Biochemist: The target is Activator of Hsp90 ATPase homologue 1/2-like C-terminal domain-containing protein: MTAAASIMPEPVRKSITVEAPVERAFEVFTSEFGTWWPATHSIGSSPLKNAVFEPRTGGRWYEIGEDGSECEWGEVLAWEKPTRLVLAWRIGVDWRYDPNLLTEVEVRFIQVGESSTRVELEHRLLENMGDKATAARETFSSPGGWPGLLAAYANKVKAA

The starting nanobody, numbered sequentially, is: QVQLQESGGGLVQAGGSLRLSCAASGTISSFNAMGWYRQAPGKERELVAGIPSLDYTEYADSVKGRFTISRDNAKNTVYLQMNSLKPEDTAVYYCAVSLRPGHLEERHIDYWGQGTQVTVSS

Predicted starting complex, target first:
């Protein structure tokens, strides 16, 4: 065990409200994932063609490049349609897939009106990213991280 | 849209130092790769130094030990400290941004600065 002092960064927690009932909010987040995930947030060597969740616990979470190559991001840890999704995010601070790295992204969908759903996201276990965990948290919390990604998602919900 | 503003170039005698900076504005974060390329007259553009990820810096062999790249994520600014300059370092230096994390190969660069001239006299 390394004796280096480590900081245990708090989870990233973000919440937005989207203009849809919960079933639609879940559907756009999941089965339409590749339509709103920005091409600037892909880690493969080929330009992004699509990004997907396989719709089940144990399913893959990955991207597909224009050249047909696949790049793993992690997997689905819980698929509780339409209210809860938990994902393993296994991309390290070098922006590469590491099957031994676990961080978790939990997304909860809470209907708060007839066409209004609160979407709560928590990205946790960031201490597992090692001595760069605080920098990773800052990145995920920045406007180019989860806030911008959730805004893109909300715009997709609205445009349907 | 990303806009890049370079500064710090100029004329310097061999053995001297310069510090380049490149401030990025628009939709960019420490998730995105940033670095410096250079192009001497009649030569192909080459990567000088880069920060493709949170955990990695890379350098051309010709500048290792003399140049240091750093990044201020709060300002979205990348710096190139160039020490022990040689006449062969004379080139236009370009700030480069790839919006895809981990990728600074020339084909992956989405935004280029206008370039800043560095001239090293003997």
């Amino acid at each position: 065990m390394t004796a280096a002092a480590s900081i245990m960064p708090e989870p990233v927690r973000k919440s937005i409200t989207v203009e849809a009932p919960v079933e639609r909010a879940f559907e756009v987040f999941t089965s339409e994932f590749g339509t709103w995930w920005p091409a600037t947030h892909s880690i493969g060597s080929s330009p992004l063609k699509n990004a997907v969740f396989e719709p089940r616990t144990g399913g893959r979470w990955y991207e597909i490049g224009e050249d047909g190559s696949e790049c793993e991001w992690g997997e689905v840890l819980a698929w509780e349609k339409p209210t809860r999704l938990v994902l393993a995010w296994r991309i390290g601070v070098d922006w590469r897939y590491d099957p031994n790295l676990l961080t978790e992204v939990e997304v909860r969908f809470i209907q708060v009106g007839e066409s209004s759903t609160r979407v709560e996201l928590e990205h946790r276990l960031l201490e597992n990213m090692g001595d760069k965990a605080t920098a990773a948290r800052e990145t995920f919390s920045s406007p180019g991280g989860w806030p911008g990604l959730l805004a893109a998602y909300a715009n997709k919900v609205k445009a349907a | 849209q990303v806009q890049l503003q370079e500064s710090g170039g100029g004329l310097v005698q061999a053995g001297g130092s310069l510090r380049l900076s490149c401030a990025a504005s628009g939709t960019i974060s420490s998730f995105n790769a940033m670095g410096w390329y250079r192009q001497a007259p009649g030569k192909e553009r080459e990567l000088v130094a880069g920060i493709p990820s949170l955990d990695y810096t890379e350098y051309a062999d010709s500048v290792k030990g003399r140049f240091t790249i750093s990044r201020d994520n709060a300002k979205n600014t990348v710096y190139l400290q160039m020490n022990s300059l040689k006449p062969e370092d004379t080139a236009v230096y370009y700030c480069a941004v790839s919006l895809r994390p981990g990728h600074l190969e020339e084909r992956h660069i989405d935004y280029w600065g206008q370039g800043t001239q560095v001239t090293v006299s003997s």

Structural biologist: All structures here are computed, and each substitution's effect is inferred from those predictions rather than measured.

Biochemist: In the binder's CDR3, R100 hydrogen-bonds to the backbone of target S46, and P101 rests against target I43 and W95. What does R100→I/P101→V do to predicted binding?

Structural biologist: It weakens it, leaving no reliable pose. Isoleucine cannot donate arginine's side-chain hydrogen bonds, and valine lacks proline's rigidity; either could matter.

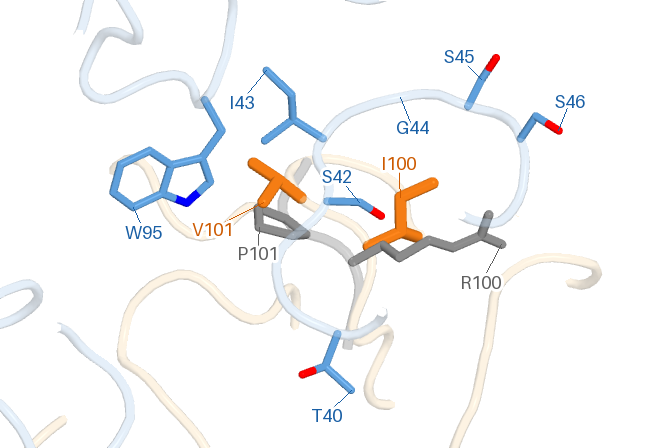
R100→I/P101→V laid onto the parent's pose near target I43, S46 and W95, with old side chains gray, new ones orange and target residues blue. These views use one predicted model apiece and draw its polar contacts as dashes; the text goes by what most predictions agree on, which may be fewer bonds.

Biochemist: Binder P101 touches target I43 and W95, while R107 has no steady partner. Where does P101→K/R107→N stand relative to the parent?

Structural biologist: Behind it in predicted binding, with no dependable placement. Lysine may suit those hydrophobic neighbors poorly, though R107→N could contribute.

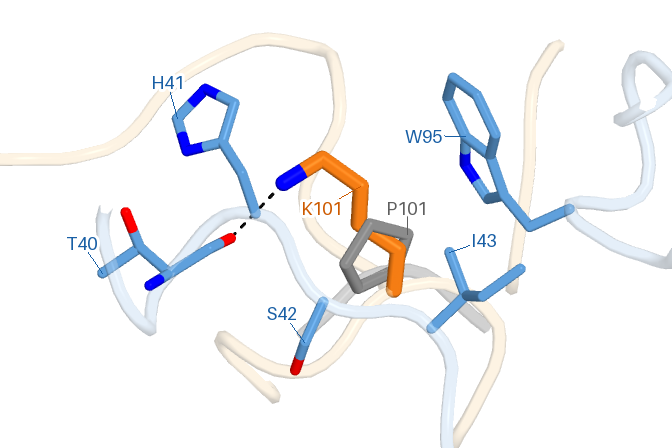
P101→K near target H41, I43 and W95.

Biochemist: CDR1's F31 lies against target H41, W95 and T139. CDR2's L54 touches target V93, W95 and A136, sharing a backbone hydrogen bond with V93. Would F31→Y/L54→K compromise the hold?

Structural biologist: Likely so, as the model cannot settle on a complex. Both substitutions bring polar groups to hydrophobic contacts, a plausible cost.

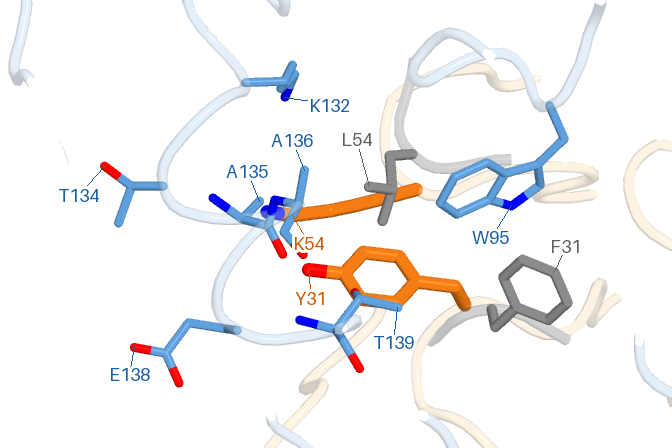
F31→Y/L54→K laid onto the parent's pose near target W95, A136 and T139.

Biochemist: Binder S29 grazes target G144, near F31's contact with target H41, W95 and T139. Is predicted binding lower or higher after S29→N/F31→N?

Structural biologist: Lower, and the pose is uncertain. I suspect a small amide cannot replace phenylalanine's nonpolar surface, but that substitution is not isolated.

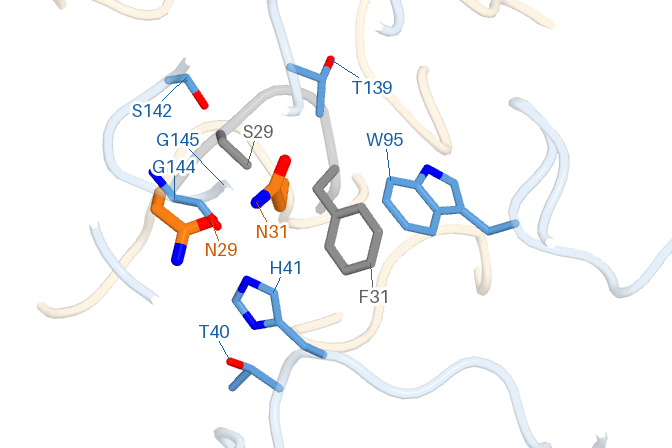
S29→N/F31→N near target H41, W95 and G144.

Biochemist: Binder N32 brushes target T40, and S53 sits against target D94 and W95. Does N32→R/S53→R bring stronger binding?

Structural biologist: No, predicted binding weakens and no convincing pose emerges. Long, charged arginines may not fit where short side chains sit.

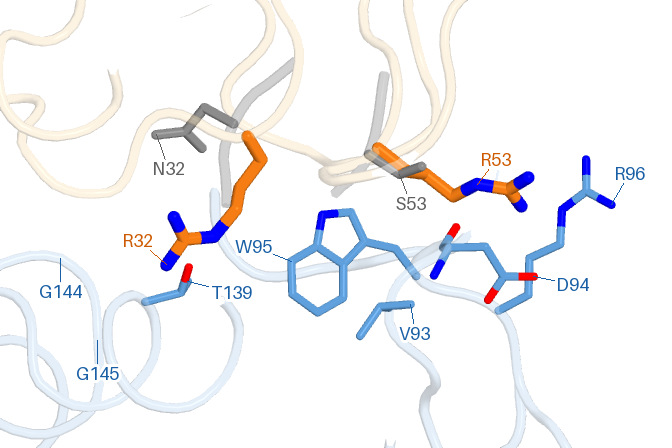
N32→R/S53→R laid onto the parent's pose near target V93, D94 and W95.

Biochemist: Binder S29 only skims target G144, while L54 engages target V93, W95 and A136. What does S29→L/L54→I do to binding?

Structural biologist: It is predicted to strengthen it, making this the new parent. L29 settles against target G144, I54 shifts to target T139, and binder H103 gains contact with target I43. Binder S30 loses its hydrogen bond to T139, while D55 and P101 lose contact with target V93 and I43, respectively. Better nonpolar fit may outweigh these losses, though neither substitution can be credited alone.

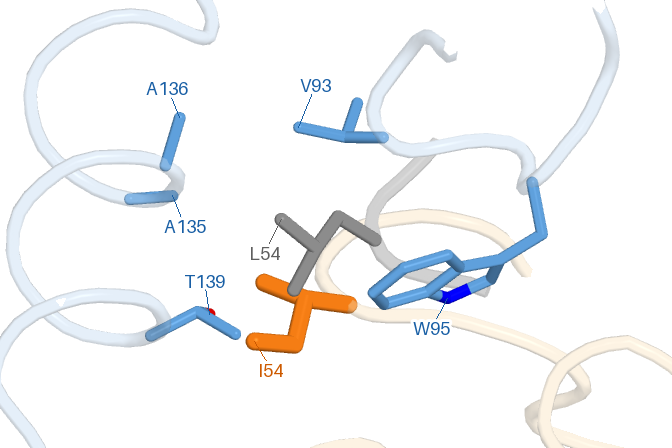
L54→I near target V93, W95, A136 and T139.

Biochemist: In this parent, binder D55 touches target K132 through a backbone hydrogen bond, and R100 bonds to the target backbone at G44, S45 and S46. Where does D55→N/R100→P stand?

Structural biologist: Behind the parent in the prediction, without a trustworthy pose. Proline cannot donate those bonds, and asparagine removes a negative charge near lysine. Either might hurt.

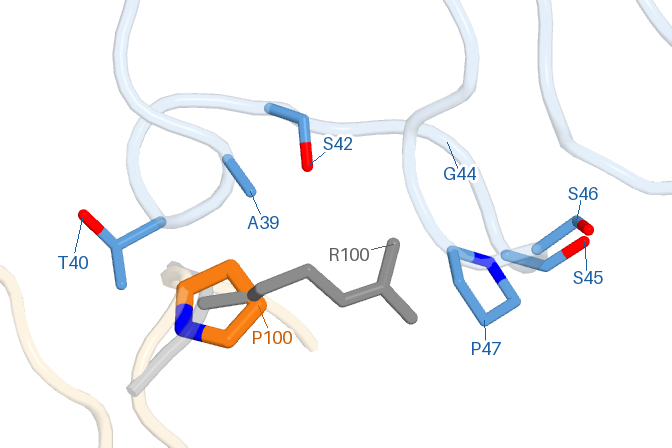
R100→P laid onto the parent's pose near target G44, S45 and S46.

Biochemist: Binder L99 and R100 both touch target T40, with R100 also bonding to the nearby backbone. Would L99→T/R100→L compromise the hold?

Structural biologist: Probably, since the predicted placement becomes unreliable. Like isoleucine and proline, leucine lacks arginine's donors, which may be the common problem, although R100 never changes alone.

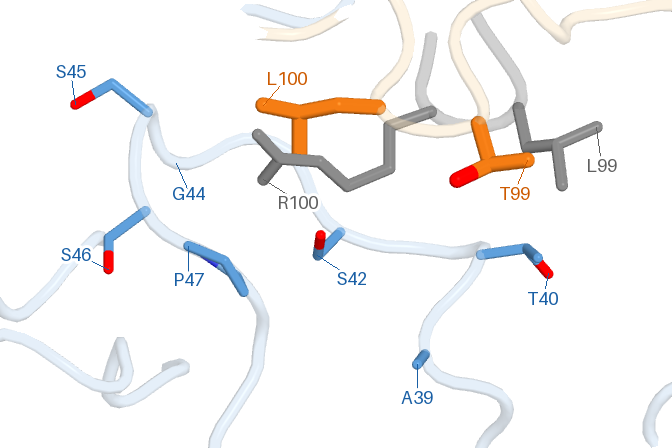
L99→T/R100→L near target T40, G44 and S46.

Biochemist: Binder S53 hydrogen-bonds to target V93's backbone and touches target D94 and W95. Is predicted binding lower or higher after S53→G?

Structural biologist: Much higher, and this becomes the parent. G53 only grazes V93 and W95, but neighboring I54 now lies against V93 and forms a backbone hydrogen bond with it. Binder S30 also bonds to target S142, while F31, L99 and H103 shed some packing. Removing the side chain probably gives CDR2 the room or flexibility to seat better.

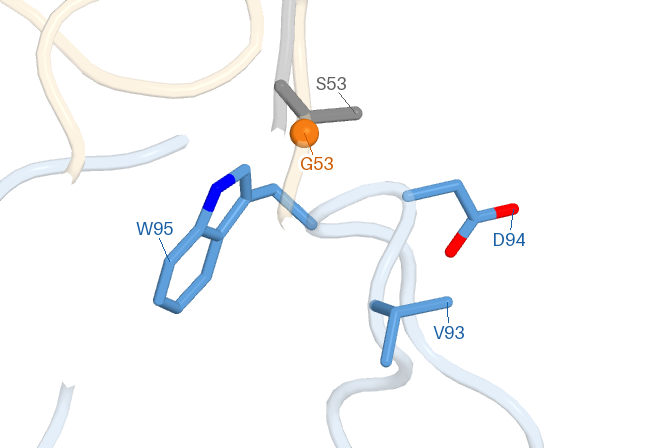
S53→G near target V93, D94 and W95.

Biochemist: Binder G53 makes only glancing contact with target V93 and W95. Does G53→F bring stronger binding?

Structural biologist: No, predicted binding weakens. F53 does reach target V93, W95 and T139, and binder F31 and P101 gain contacts. However, I54 loses its bond to V93 and its contact with W95, and L29 leaves target G144. The ring apparently displaces a more useful neighbor.

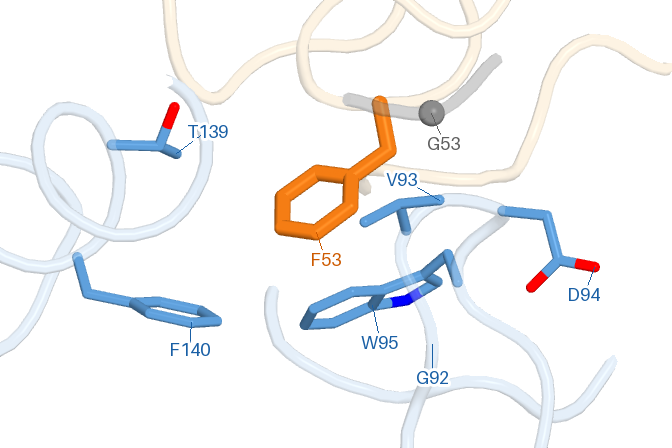
G53→F near target V93, W95 and T139.

Biochemist: Binder L29 touches target G144, and I54 nestles among target V93, W95, A135, A136 and T139. What does L29→Y/I54→V do to binding?

Structural biologist: It weakens it in the model. Y29 adds contact with target P143, but V54 no longer reaches A136, and binder S30 loses its bond to target S142. Valine may underfill the site, or tyrosine may disturb CDR1.

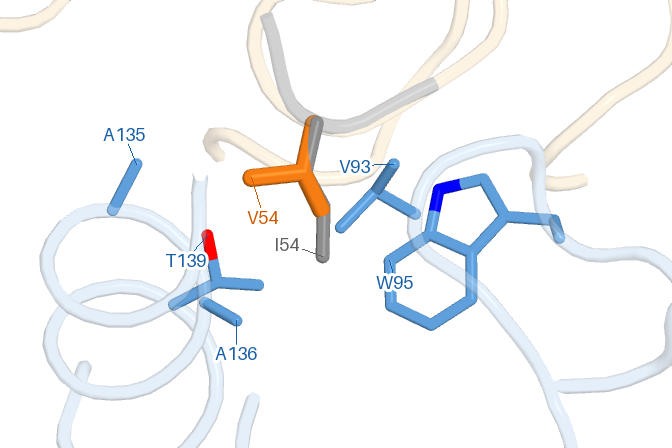
I54→V near target V93, W95, A136 and T139.

Biochemist: Binder S30 hydrogen-bonds to target S142, and F31 touches target H41, W95 and G144. Where does S30→Y/F31→L stand?

Structural biologist: Ahead in predicted binding, so both substitutions enter the parent. Y30 spreads across target E138, T139 and S142, while L31 keeps H41 and W95. Binder R100 loses a hydrogen bond to target S42. Tyrosine's broad face plausibly adds useful packing while leucine preserves a nonpolar contact, but their contributions cannot be separated.

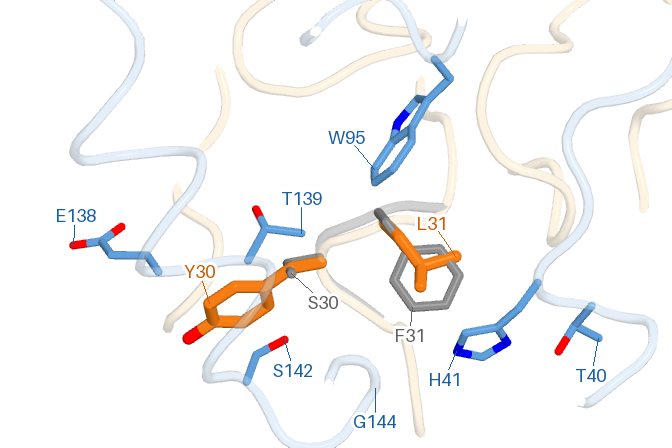
S30→Y/F31→L near target H41, W95, E138, T139 and S142.

Biochemist: Binder L29 rests on target G144, and CDR3's G102 just brushes target D94 and W95. Would L29→P/G102→V compromise the hold?

Structural biologist: Yes, severely, by the prediction. P29 touches target T40 and V102 touches target I43, but binder Y30 slips from target E138 and T139 toward G144, and H103 loses its bond to target G44. Both substitutions restrict the backbone and may reshape their loops.

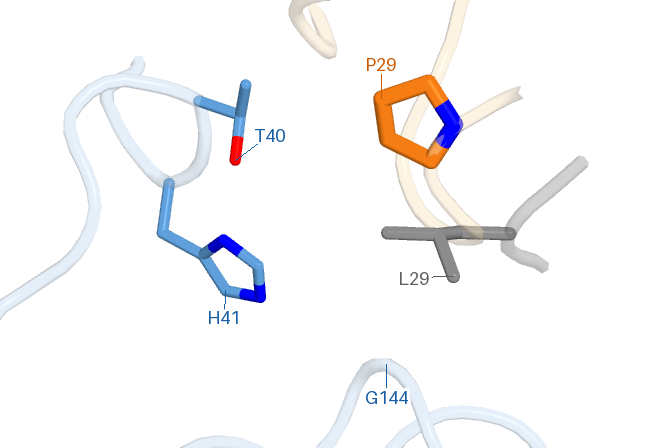
L29→P near target T40, H41 and G144.

Biochemist: Binder L31 sits against target H41 and W95. Is predicted binding lower or higher after L31→K?

Structural biologist: Far lower, with no credible pose. This lone substitution suggests that a charge is costly here, consistent with the setbacks involving the polar tyrosine and asparagine.

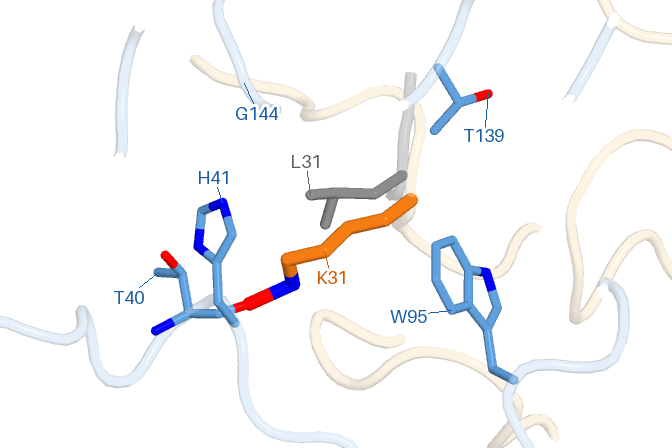
L31→K near target H41, W95 and T139.

Biochemist: Binder I54 is now surrounded by target V93, W95, A135, A136, T139 and F140. Does I54→Y bring stronger binding?

Structural biologist: No, predicted binding falls sharply and the pose becomes doubtful. Tyrosine is probably too large for this pocket, and its hydroxyl may be hard to bury.

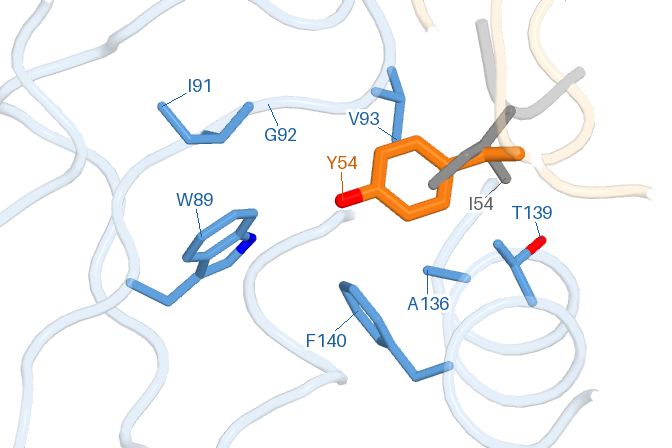
I54→Y near target V93, A136, T139 and F140.

Biochemist: Binder H103 hydrogen-bonds to the backbone of target I43 and G44. What does H103→D do to binding?

Structural biologist: It weakens it greatly in the model. D103 makes no lasting target contact, and a new salt bridge between binder D55 and target K132 does not compensate. Histidine can donate to backbone carbonyls, whereas the shorter, negative aspartate would likely be repelled.

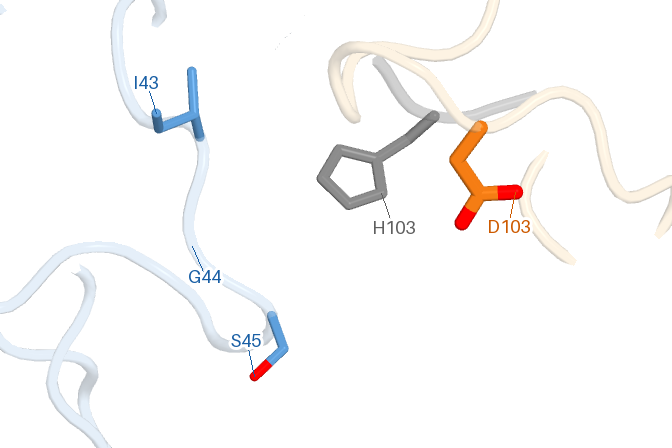
H103→D near target I43, G44 and S45.

Biochemist: Binder L29 covers target G144, and I54 occupies the pocket by target V93 and W95. Where does L29→D/I54→E stand?

Structural biologist: Far behind the parent in predicted binding, with no clear pose. Burying glutamate seems the likelier penalty, though aspartate may add to it.

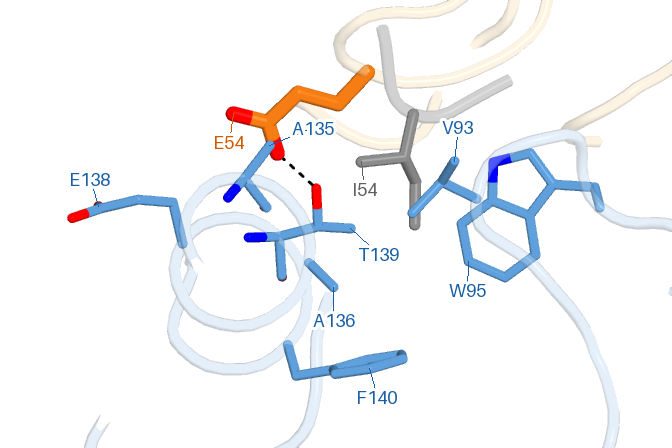
I54→E near target V93, W95, A136 and F140.

Biochemist: Which design is best overall?

Structural biologist: The one carrying S29→L/S30→Y/F31→L/S53→G/L54→I. It has a confidently modelled interface and far better predicted binding than the start: QVQLQESGGGLVQAGGSLRLSCAASGTILYLNAMGWYRQAPGKERELVAGIPGIDYTEYADSVKGRFTISRDNAKNTVYLQMNSLKPEDTAVYYCAVSLRPGHLEERHIDYWGQGTQVTVSS

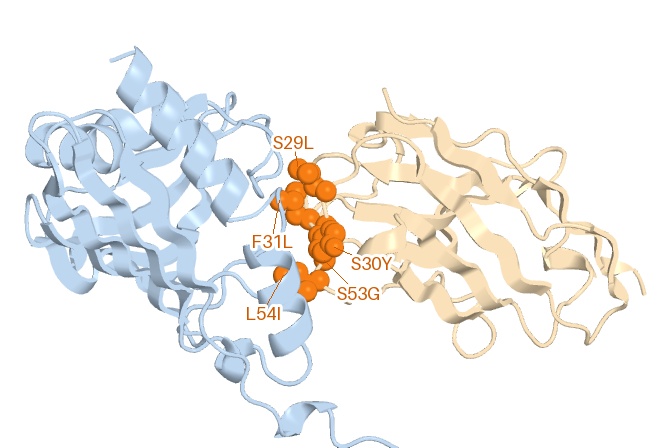
The final complex, with the target pale blue, the binder pale orange and side chains that differ from the start as orange spheres.

Biochemist: What does this target want from a binder?

Structural biologist: In CDR2, the predictions favor a medium-sized aliphatic residue, such as I54, between target V93 and W95 and the helix spanning A135 to F140. Glycine at binder position 53 appears to let it seat and bond to V93's backbone. Alongside, binder D55 meets target K132, and Y56 lies against target V93 and D94.

In CDR1, they favor nonpolar L29 on target G144, aromatic Y30 over target E138, T139 and S142, and nonpolar L31 against target H41 and W95, although these arrive in paired substitutions. In CDR3, they favor keeping P101 against W95, with the hydrogen-bond donors H103 and R100 facing the target backbone from I43 to S46.

They disfavor charge at binder positions 31 and 54, bulky rings at 53 and 54, aspartate at 103, and probably the loss of arginine at 100. A new contact seems to help only when the neighboring anchors stay seated.